# A helical minibinder against a YceI-like protein

The target is a lipid/polyisoprenoid-binding YceI-like domain-containing protein from Pseudomonadota. The site is built mostly from loops, which present aliphatic and aromatic side chains alongside a few acidic ones.

Target sequence: MIKYLFLFLFFCTNSFALEKWIVNNKNSSVNFSIPVLLAENVTGTFKKFNGFIEVDRKNFEGVANITIDINSITTNYDLDYGDLIRSEVFFNISQFPKASIKTKDFLINKDNTAYAFATINIKGNEKDFKIPLSYNLQGTNKAIAKGSFVFKRTDFEIGSGIWSNTLILKDDVTVNVSLALDLVR

Starting minibinder, 92 residues: PPTEEELRARFERVERTAARLRELLDDAERRIRGIDPGGDPRARRAKRESLYDVRMAQKFFRDQKRRVLEAILAASTDRGLRRAIRRALRAL

This is the structural model for those sequences.
């Protein structure tokens, strides 16, 4: 009797499945901006990325895992700097083709805002960030989540040698993420 | 909209700032060209890559200067300032 009760409880805990939301790349964006000394900012986009968010509504918990294909980068300086950006000096895509954003925890607010506590990996370097985000449900099976953060490119060894001089290229990179999310069920 | 006095002041600041950065990068290039790699293949490759990086940084600042000069030119109606800007653009 008790043995079958434990088996039943074990199967019931398996029915506590997290809600899983998948990134719809077509309707999502990952944009960045870097200040420069003389002109408008260097701006760009990563066109290929994927990921998911799993939410446990009962315990106010969640995890997210976003992977970004670095080779999908485009910029407003694109045509002449593509090889340099992909080289060992910057992203070194031959060794580090992907960047990732993986959450450790969330702090969820009442007003459809939250903080994501995330580890970001770029070029094999990891740093932790507190990322403010907002989200909006669009019916029963779609959502938009938006976040913004600033990282120092030199912390990730993006731009070595002459490029590590922040008079040549500024250090602060602003990233804006807008994720269109589809519920899996 | 900016006045012609403000546009001229911006042009002069851009010219001064760009000249200082050009000298910094030209000096870096001269130092790298002066390195003797002594027949070491890794040292030769490192020298070539460093020269490429400095030349790319030099190009990056020329591209920025072009963009800002073109923006000032588009905004100015002063014939003297426009002539000076066009001269600077041709010298890039």
């Amino acid at each position: 009797m008790i043995k079958y009760l434990f088996l039943f409880l074990f199967f019931c805990t398996n029915s506590f499945a997290l809600e899983k939301w998948i990134v719809n790349n077509k309707n999502s964006s990952v944009n960045f901006s870097i200040p420069v000394l003389l002109a408008e900012n260097v701006t760009g986009t990563f066109k290929k990325f994927n990921g998911f968010i799993e939410v446990d509504r009962k315990n106010f918990e969640g995890v997210a895992n976003i992977t970004i294909d670095i080779n999908s980068i485009t910029t407003n300086y694109d045509l002449d700097y593509g090889d340099l950006i992909r080289s060992e000096v910057f992203f070194n895509i031959s060794q580090f083709p992907k960047a990732s954003i993986k959450t450790k925890d969330f702090l969820i607010n009442k007003d459809n805002t939250a903080y994501a506590f995330a580890t970001i990996n770029i070029k094999g370097n990891e740093k932790d960030f507190k990322i403010p985000l907002s989200y909006n449900l669009q019916g029963t099976n779609k959502a938009i989540a938006k976040g913004s953060f600033v990282f120092k490119r030199t912390d990730f060894e993006i731009g070595s040698g002459i490029w590590s001089n922040t008079l040549i290229l500024k250090d602060d990179v602003t990233v804006n993420v807008s994720l269109a999310l589809d519920l899996v069920r | 909209p900016p006045t012609e006095e403000e546009l001229r002041a911006r042009f002069e600041r851009v010219e001064r700032t760009a000249a200082r950065l050009r000298e910094l990068l030209d000096d870096a290039e001269r130092r790298i060209r002066g390195i003797d790699p002594g027949g070491d293949p890794r040292a030769r490759r490192a020298k070539r890559e460093s020269l490429y990086d400095v030349r790319m940084a030099q190009k990056f600042f020329r591209d920025q200067k072009r963009r800002v000069l073109e923006a000032i030119l588009a905004a100015s109606t002063d014939r003297g300032l426009r002539r000076a800007i066009r001269r600077a653009l041709r010298a890039l």

The binder's second helix lies against target residues V36 to V42, the tyrosines Y77 and Y81, and W163. Its first helix reaches target L37, L38, I162 and I168. All structures here are computed, and every verdict on binding is a prediction from a modeled interface, not a measurement. Each step makes an edit to the parent sequence, meaning the best design so far.

## The middle of the second helix

Step 1 is F60V. Binder F60 sits among target V36, V42, Y77, Y81, W163 and L169. The variant is predicted to have lower affinity than the parent sequence. Valine reaches only Y81 and W163 of that group, so it probably leaves empty much of the hydrophobic space the ring filled.

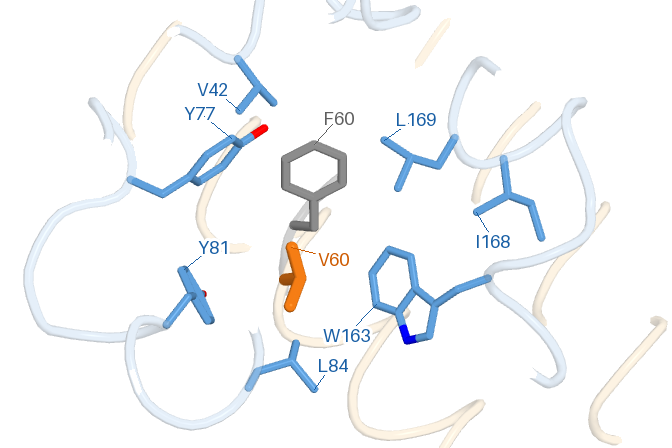
F60V, with the old side chain in gray, the new one in orange, and target residues including V42, Y77, Y81 and W163 in blue. Only one of the repeated predictions is pictured each time, with dashes for its possible hydrogen bonds; some don't hold up in repeat predictions, and the text doesn't count them.

Step 2, M56R, replaces a methionine resting against target Y81 and L84. Predicted binding goes down. The arginine forms a salt bridge with target D83 and a hydrogen bond to the D80 backbone, but these apparently do not repay the lost nonpolar packing.

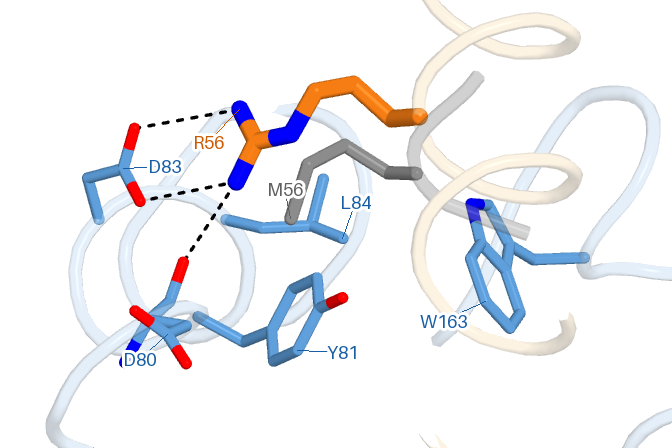
M56R beside target D80, Y81, D83 and L84.

Step 3 is Q64M. Binder Q64 lies against target V36, L38 and A39 and hydrogen-bonds to the L38 backbone. Given this edit, the variant is expected to fall short of the parent sequence. Methionine keeps only the V36 contact, which suggests that a similar length cannot stand in for the amide.

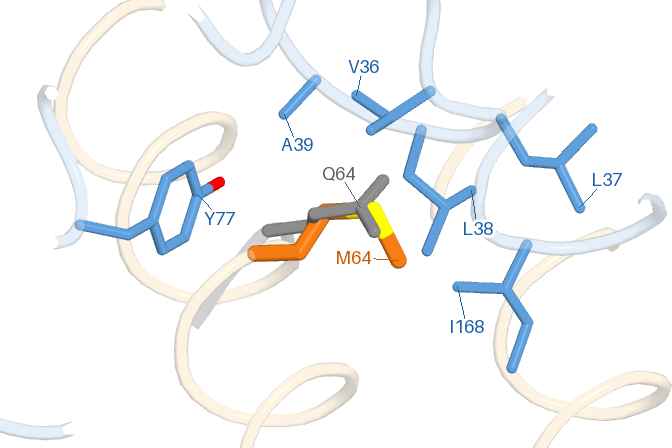
Q64M with the target loop from V36 to A39.

Step 4, M56F, puts a ring where methionine meets target Y81 and L84. In the model, this renders the binder less sticky toward the target. Phenylalanine touches the same residues, so the contacts offer little explanation, though a flexible chain may simply fit better.

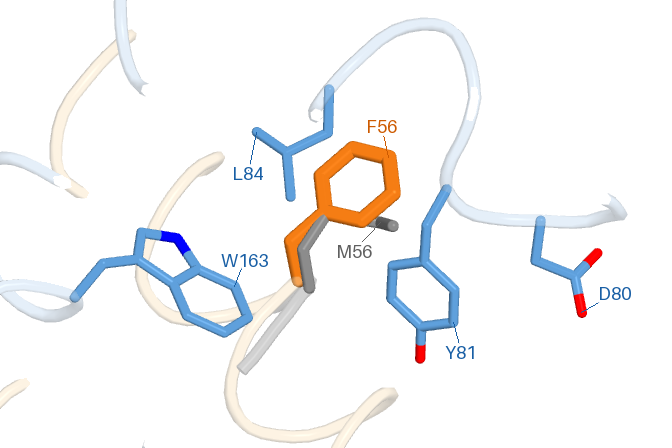
M56F next to target Y81 and L84.

## Along the flanks of the second helix

Step 5 is F61D, at a ring that contacts target L38 and I168. The predicted effect on binding is about neutral, and the parent sequence stays. Aspartate only grazes L38, while binder V68 picks up target A39. Unlike its neighbor F60, this phenylalanine seems dispensable.

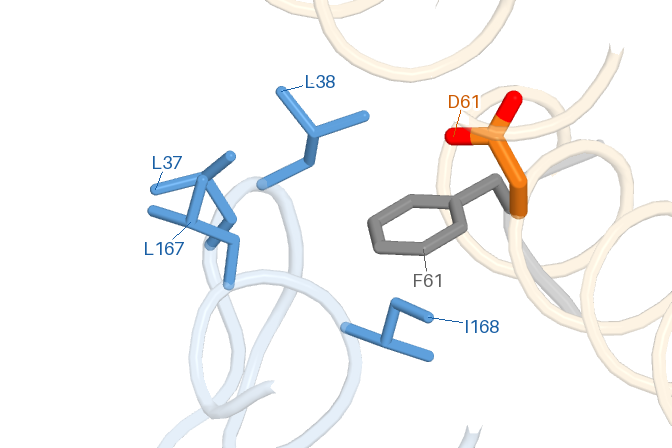
F61D with target L37, L38, L167 and I168.

Step 6, K59R, changes a lysine that leans on target D80 and Y81 and forms a salt bridge with D80. The edit has essentially no effect on computed binding and is not kept. Arginine preserves those contacts and adds a backbone hydrogen bond with Y81, so either long, positive side chain appears to serve.

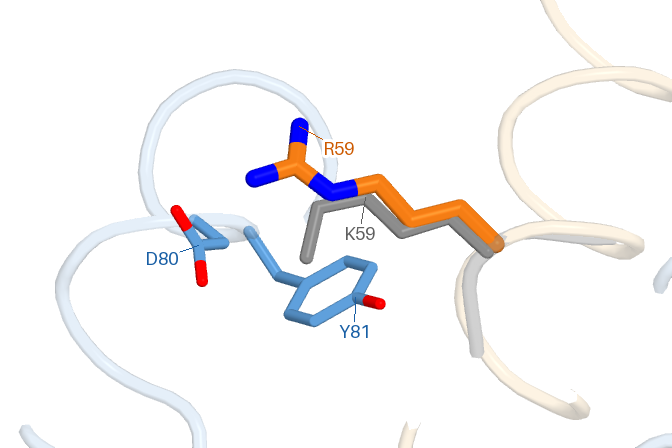
K59R facing target D80 and Y81.

Step 7 is Y52V, where the tyrosine only brushes target L84. The variant is predicted to roughly preserve affinity and is set aside. Valine makes no lasting target contact, and there was probably little to lose.

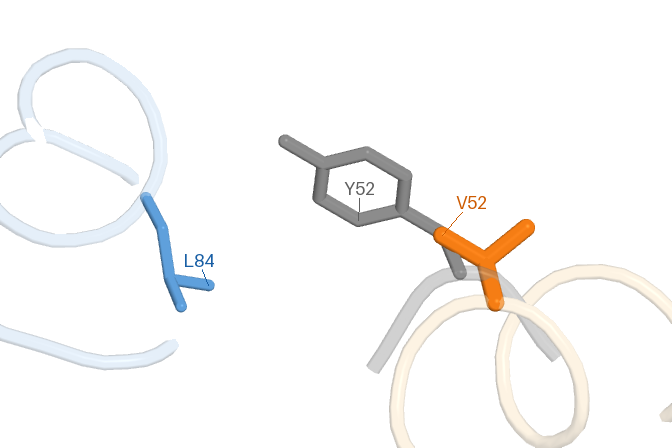
Y52V near target L84.

## Around the target's L38 loop and I162

Step 8, Q64W, replaces the glutamine that fits against target V36, L38 and A39. Predicted binding drops sharply. The variant cannot be placed reliably on the target, so there are no new contacts to read. An indole may be too bulky this close to the loop.

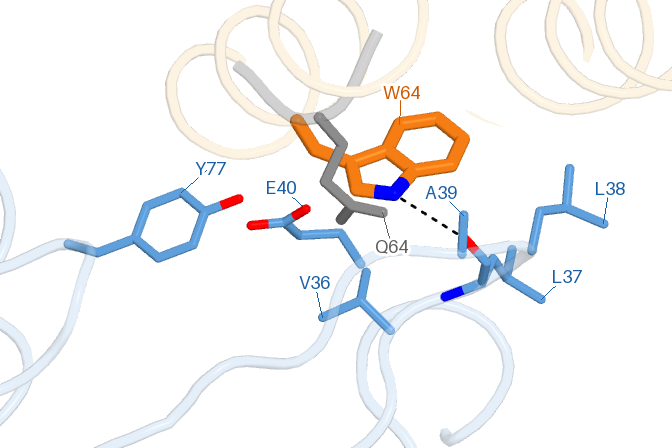
Q64W with target V36 to E40 and Y77.

Step 9 is Q64L, which exchanges the amide bonded to the target's L38 backbone for a branched hydrocarbon. With this edit, the binder is expected to trail the parent sequence. Leucine touches target V36 and Y77 but gives up L38, A39 and the hydrogen bond. As with methionine, hydrophobicity seems a poor substitute.

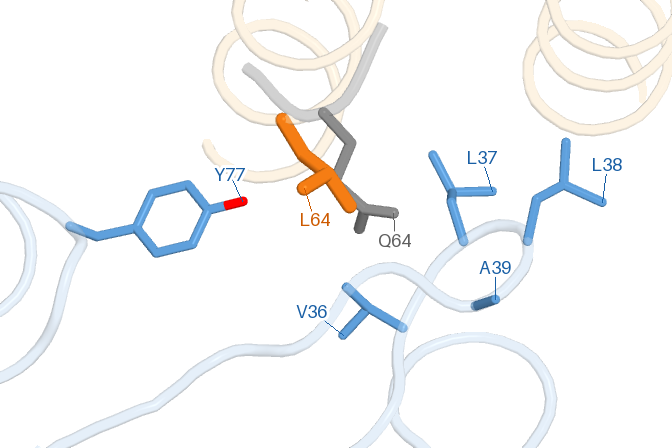
Q64L among target V36, L38, A39 and Y77.

Step 10, Q64E, turns the same amide, beside target V36, L38 and A39, into a carboxylate. The modeled binder becomes less sticky. Glutamate loses A39 but retains V36, L38 and a hydrogen bond to the L38 backbone, so such a bond is apparently not enough. Partly burying a charge may be the cost.

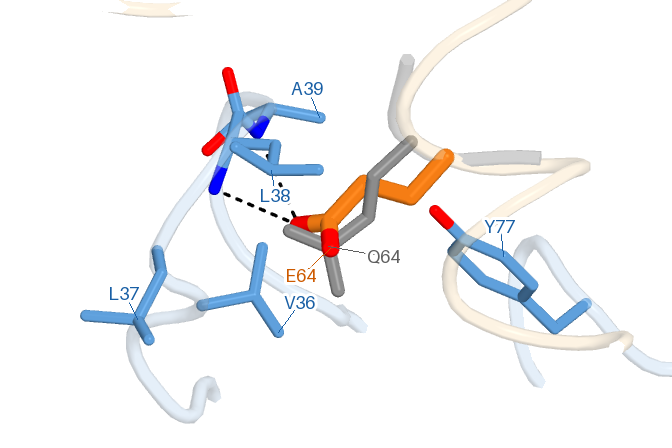
Q64E against target V36, L37, L38 and A39.

Step 11 is A28L, on the first helix, where alanine is just within reach of target I162. The computed effect is close to neutral, and the edit is not retained. Leucine now rests on I162, but binder L25 loses its contact there, so the changes may cancel.

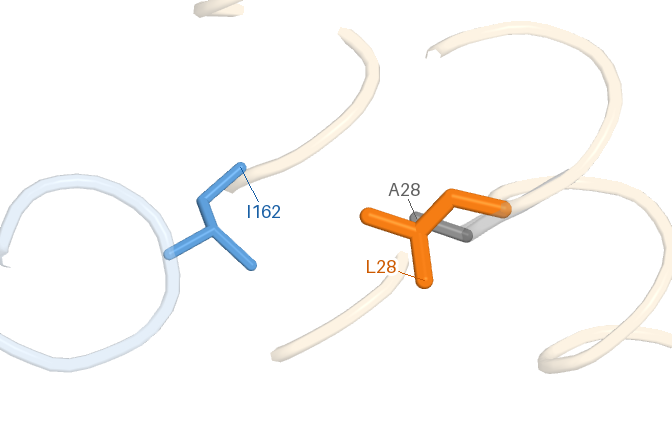
A28L beside target I162.

Step 12, Q64H, again replaces the glutamine bonded to the target's L38 backbone. The edit weakens predicted binding. Histidine contacts target V36, L38 and E40, and hydrogen-bonds to Y77 and the backbones of L37 and E40, so extra bonds need not mean a better fit. As with methionine, leucine and glutamate here, binder F60 loses target L169, hinting that these replacements disturb the neighboring core.

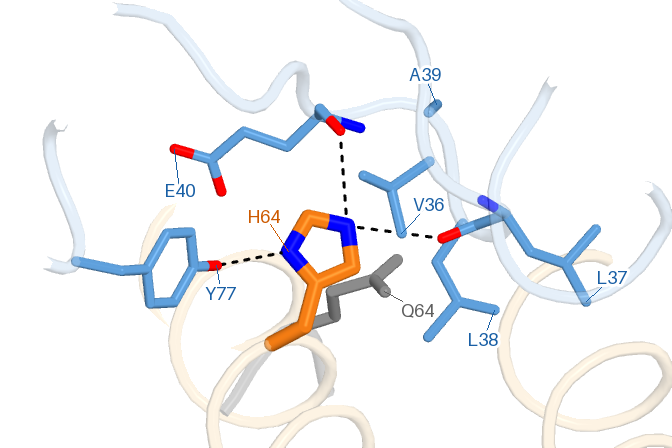
Q64H with target V36 to E40 and Y77.

## The W163 and L38 sides of the site

Step 13 is D53W. Binder D53 lies against target V89 and W163. The variant is predicted to have much lower affinity. No trustworthy bound arrangement emerges, and the large ring plausibly does not fit this part of the site.

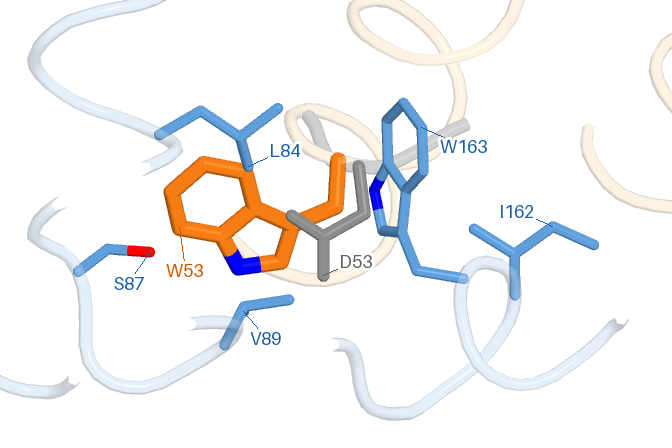
D53W with target L84, S87, V89, I162 and W163.

Step 14, V68G, removes a second-helix side chain that only skims target L38. Predicted binding goes up, and this variant becomes the parent sequence. Glycine itself makes only glancing contact with target L38 and A39. Elsewhere, binder A18 and L21 gain target L38, and L21 also gains L167, while binder F61 lets go of target I168 and binder Q64 of target A39. Glycine usually costs helix stability, but here the lost bulk may let the first helix settle closer to the target.

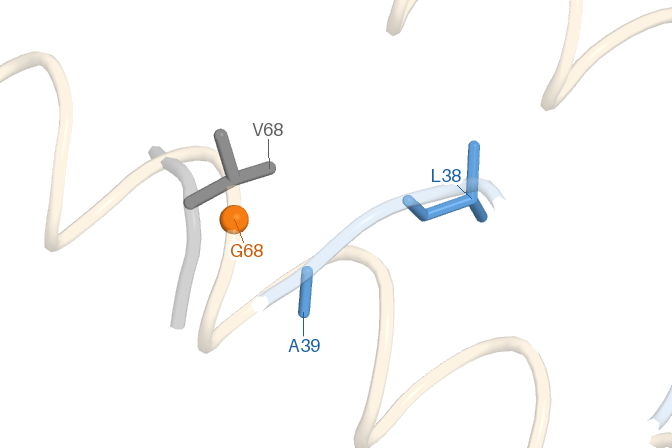
V68G near target L38 and A39.

Step 15 applies D53W to the new parent sequence, in which the aspartate only lightly touches target V89, I162 and W163. Given this edit, the variant is expected to fall far short of its parent. Tryptophan does find contacts this time, with target L84, S87 and V89, and these alone do not explain the drop. Accommodating its bulk may strain the fit in both backgrounds.

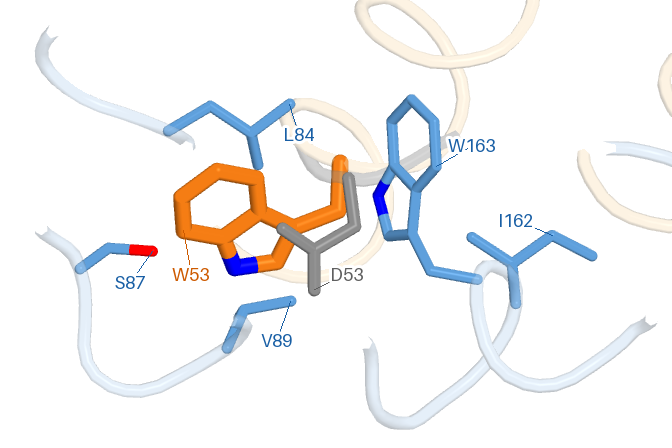
D53W among target L84, S87, V89 and W163.

Step 16 is A57D, at an alanine now tucked against target I162 and W163. In the model, it renders the binder far less sticky. The complex has no dependable geometry, probably because a larger, charged side chain is being pressed against a nonpolar surface.

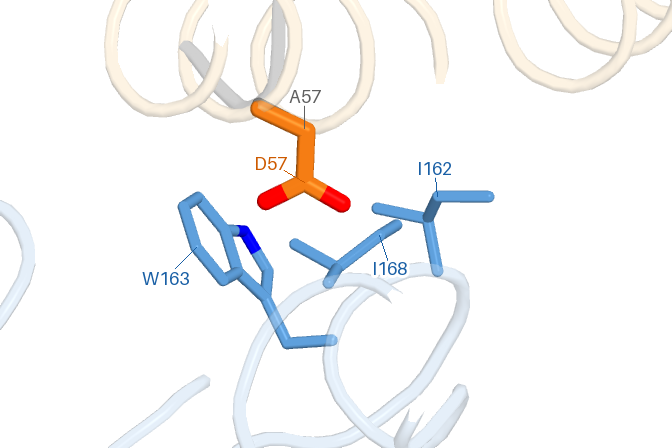
A57D laid onto the earlier design's pose, with target I162, W163 and I168.

Step 17, T17D, changes a first-helix threonine that contacts target L37 and L38. The predicted effect is favorable for binding, and the edit is carried forward. Aspartate keeps only L37, while binder L24 gains target N165 and binder L21 loses target L38. No new salt bridge or hydrogen bond to the target accounts for the gain, though a small shift of the helix could contribute.

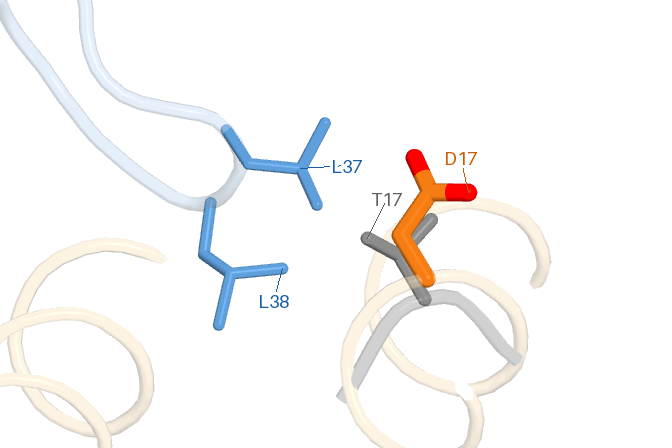
T17D beside target L37 and L38.

## The interface as a whole

The best design overall is T17D+V68G, which is predicted to bind far better than the start.

Final sequence: PPTEEELRARFERVERDAARLRELLDDAERRIRGIDPGGDPRARRAKRESLYDVRMAQKFFRDQKRRGLEAILAASTDRGLRRAIRRALRAL

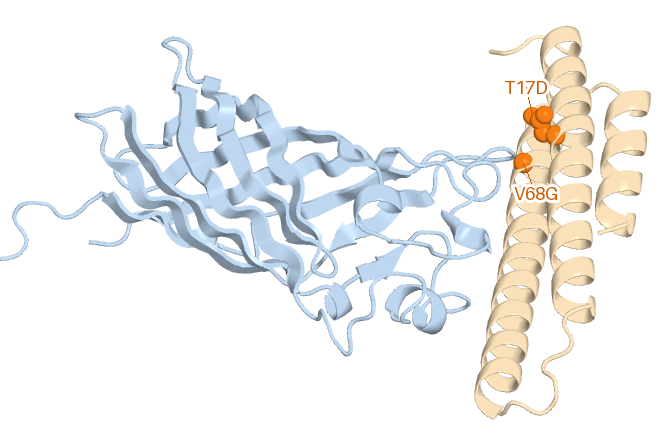
The final complex, with the target in pale blue, the binder in pale orange, and side chains that differ from the start as orange spheres.

The predictions favor a hydrophobic core built around binder F60, whose ring spans target V36, V42, Y77, Y81, W163, I168 and L169. Beside it, they favor a flexible methionine at binder position 56 and a small alanine at 57. On the first helix, A18, L21, L24 and L25 extend the nonpolar surface over target L38, I162, L167 and I168, although these binder positions were not varied.

Among the polar contacts, glutamine at binder position 64, bonded to the target's L37 and L38 backbone, is preferred over every alternative tried. Lysine or arginine at 59 can pair with target D80. At the margins of the interface, the models favor aspartate over threonine at 17 and glycine over valine at 68, while binder positions 28, 52 and 61 tolerate the substitutions tested.

The predictions argue against shrinking binder F60 to valine, putting tryptophan at 53 or 64, placing an acid at 57, or trading M56 for arginine or phenylalanine. They favor side chains that match the size and polarity of their surroundings, even over ones that add hydrogen bonds or salt bridges.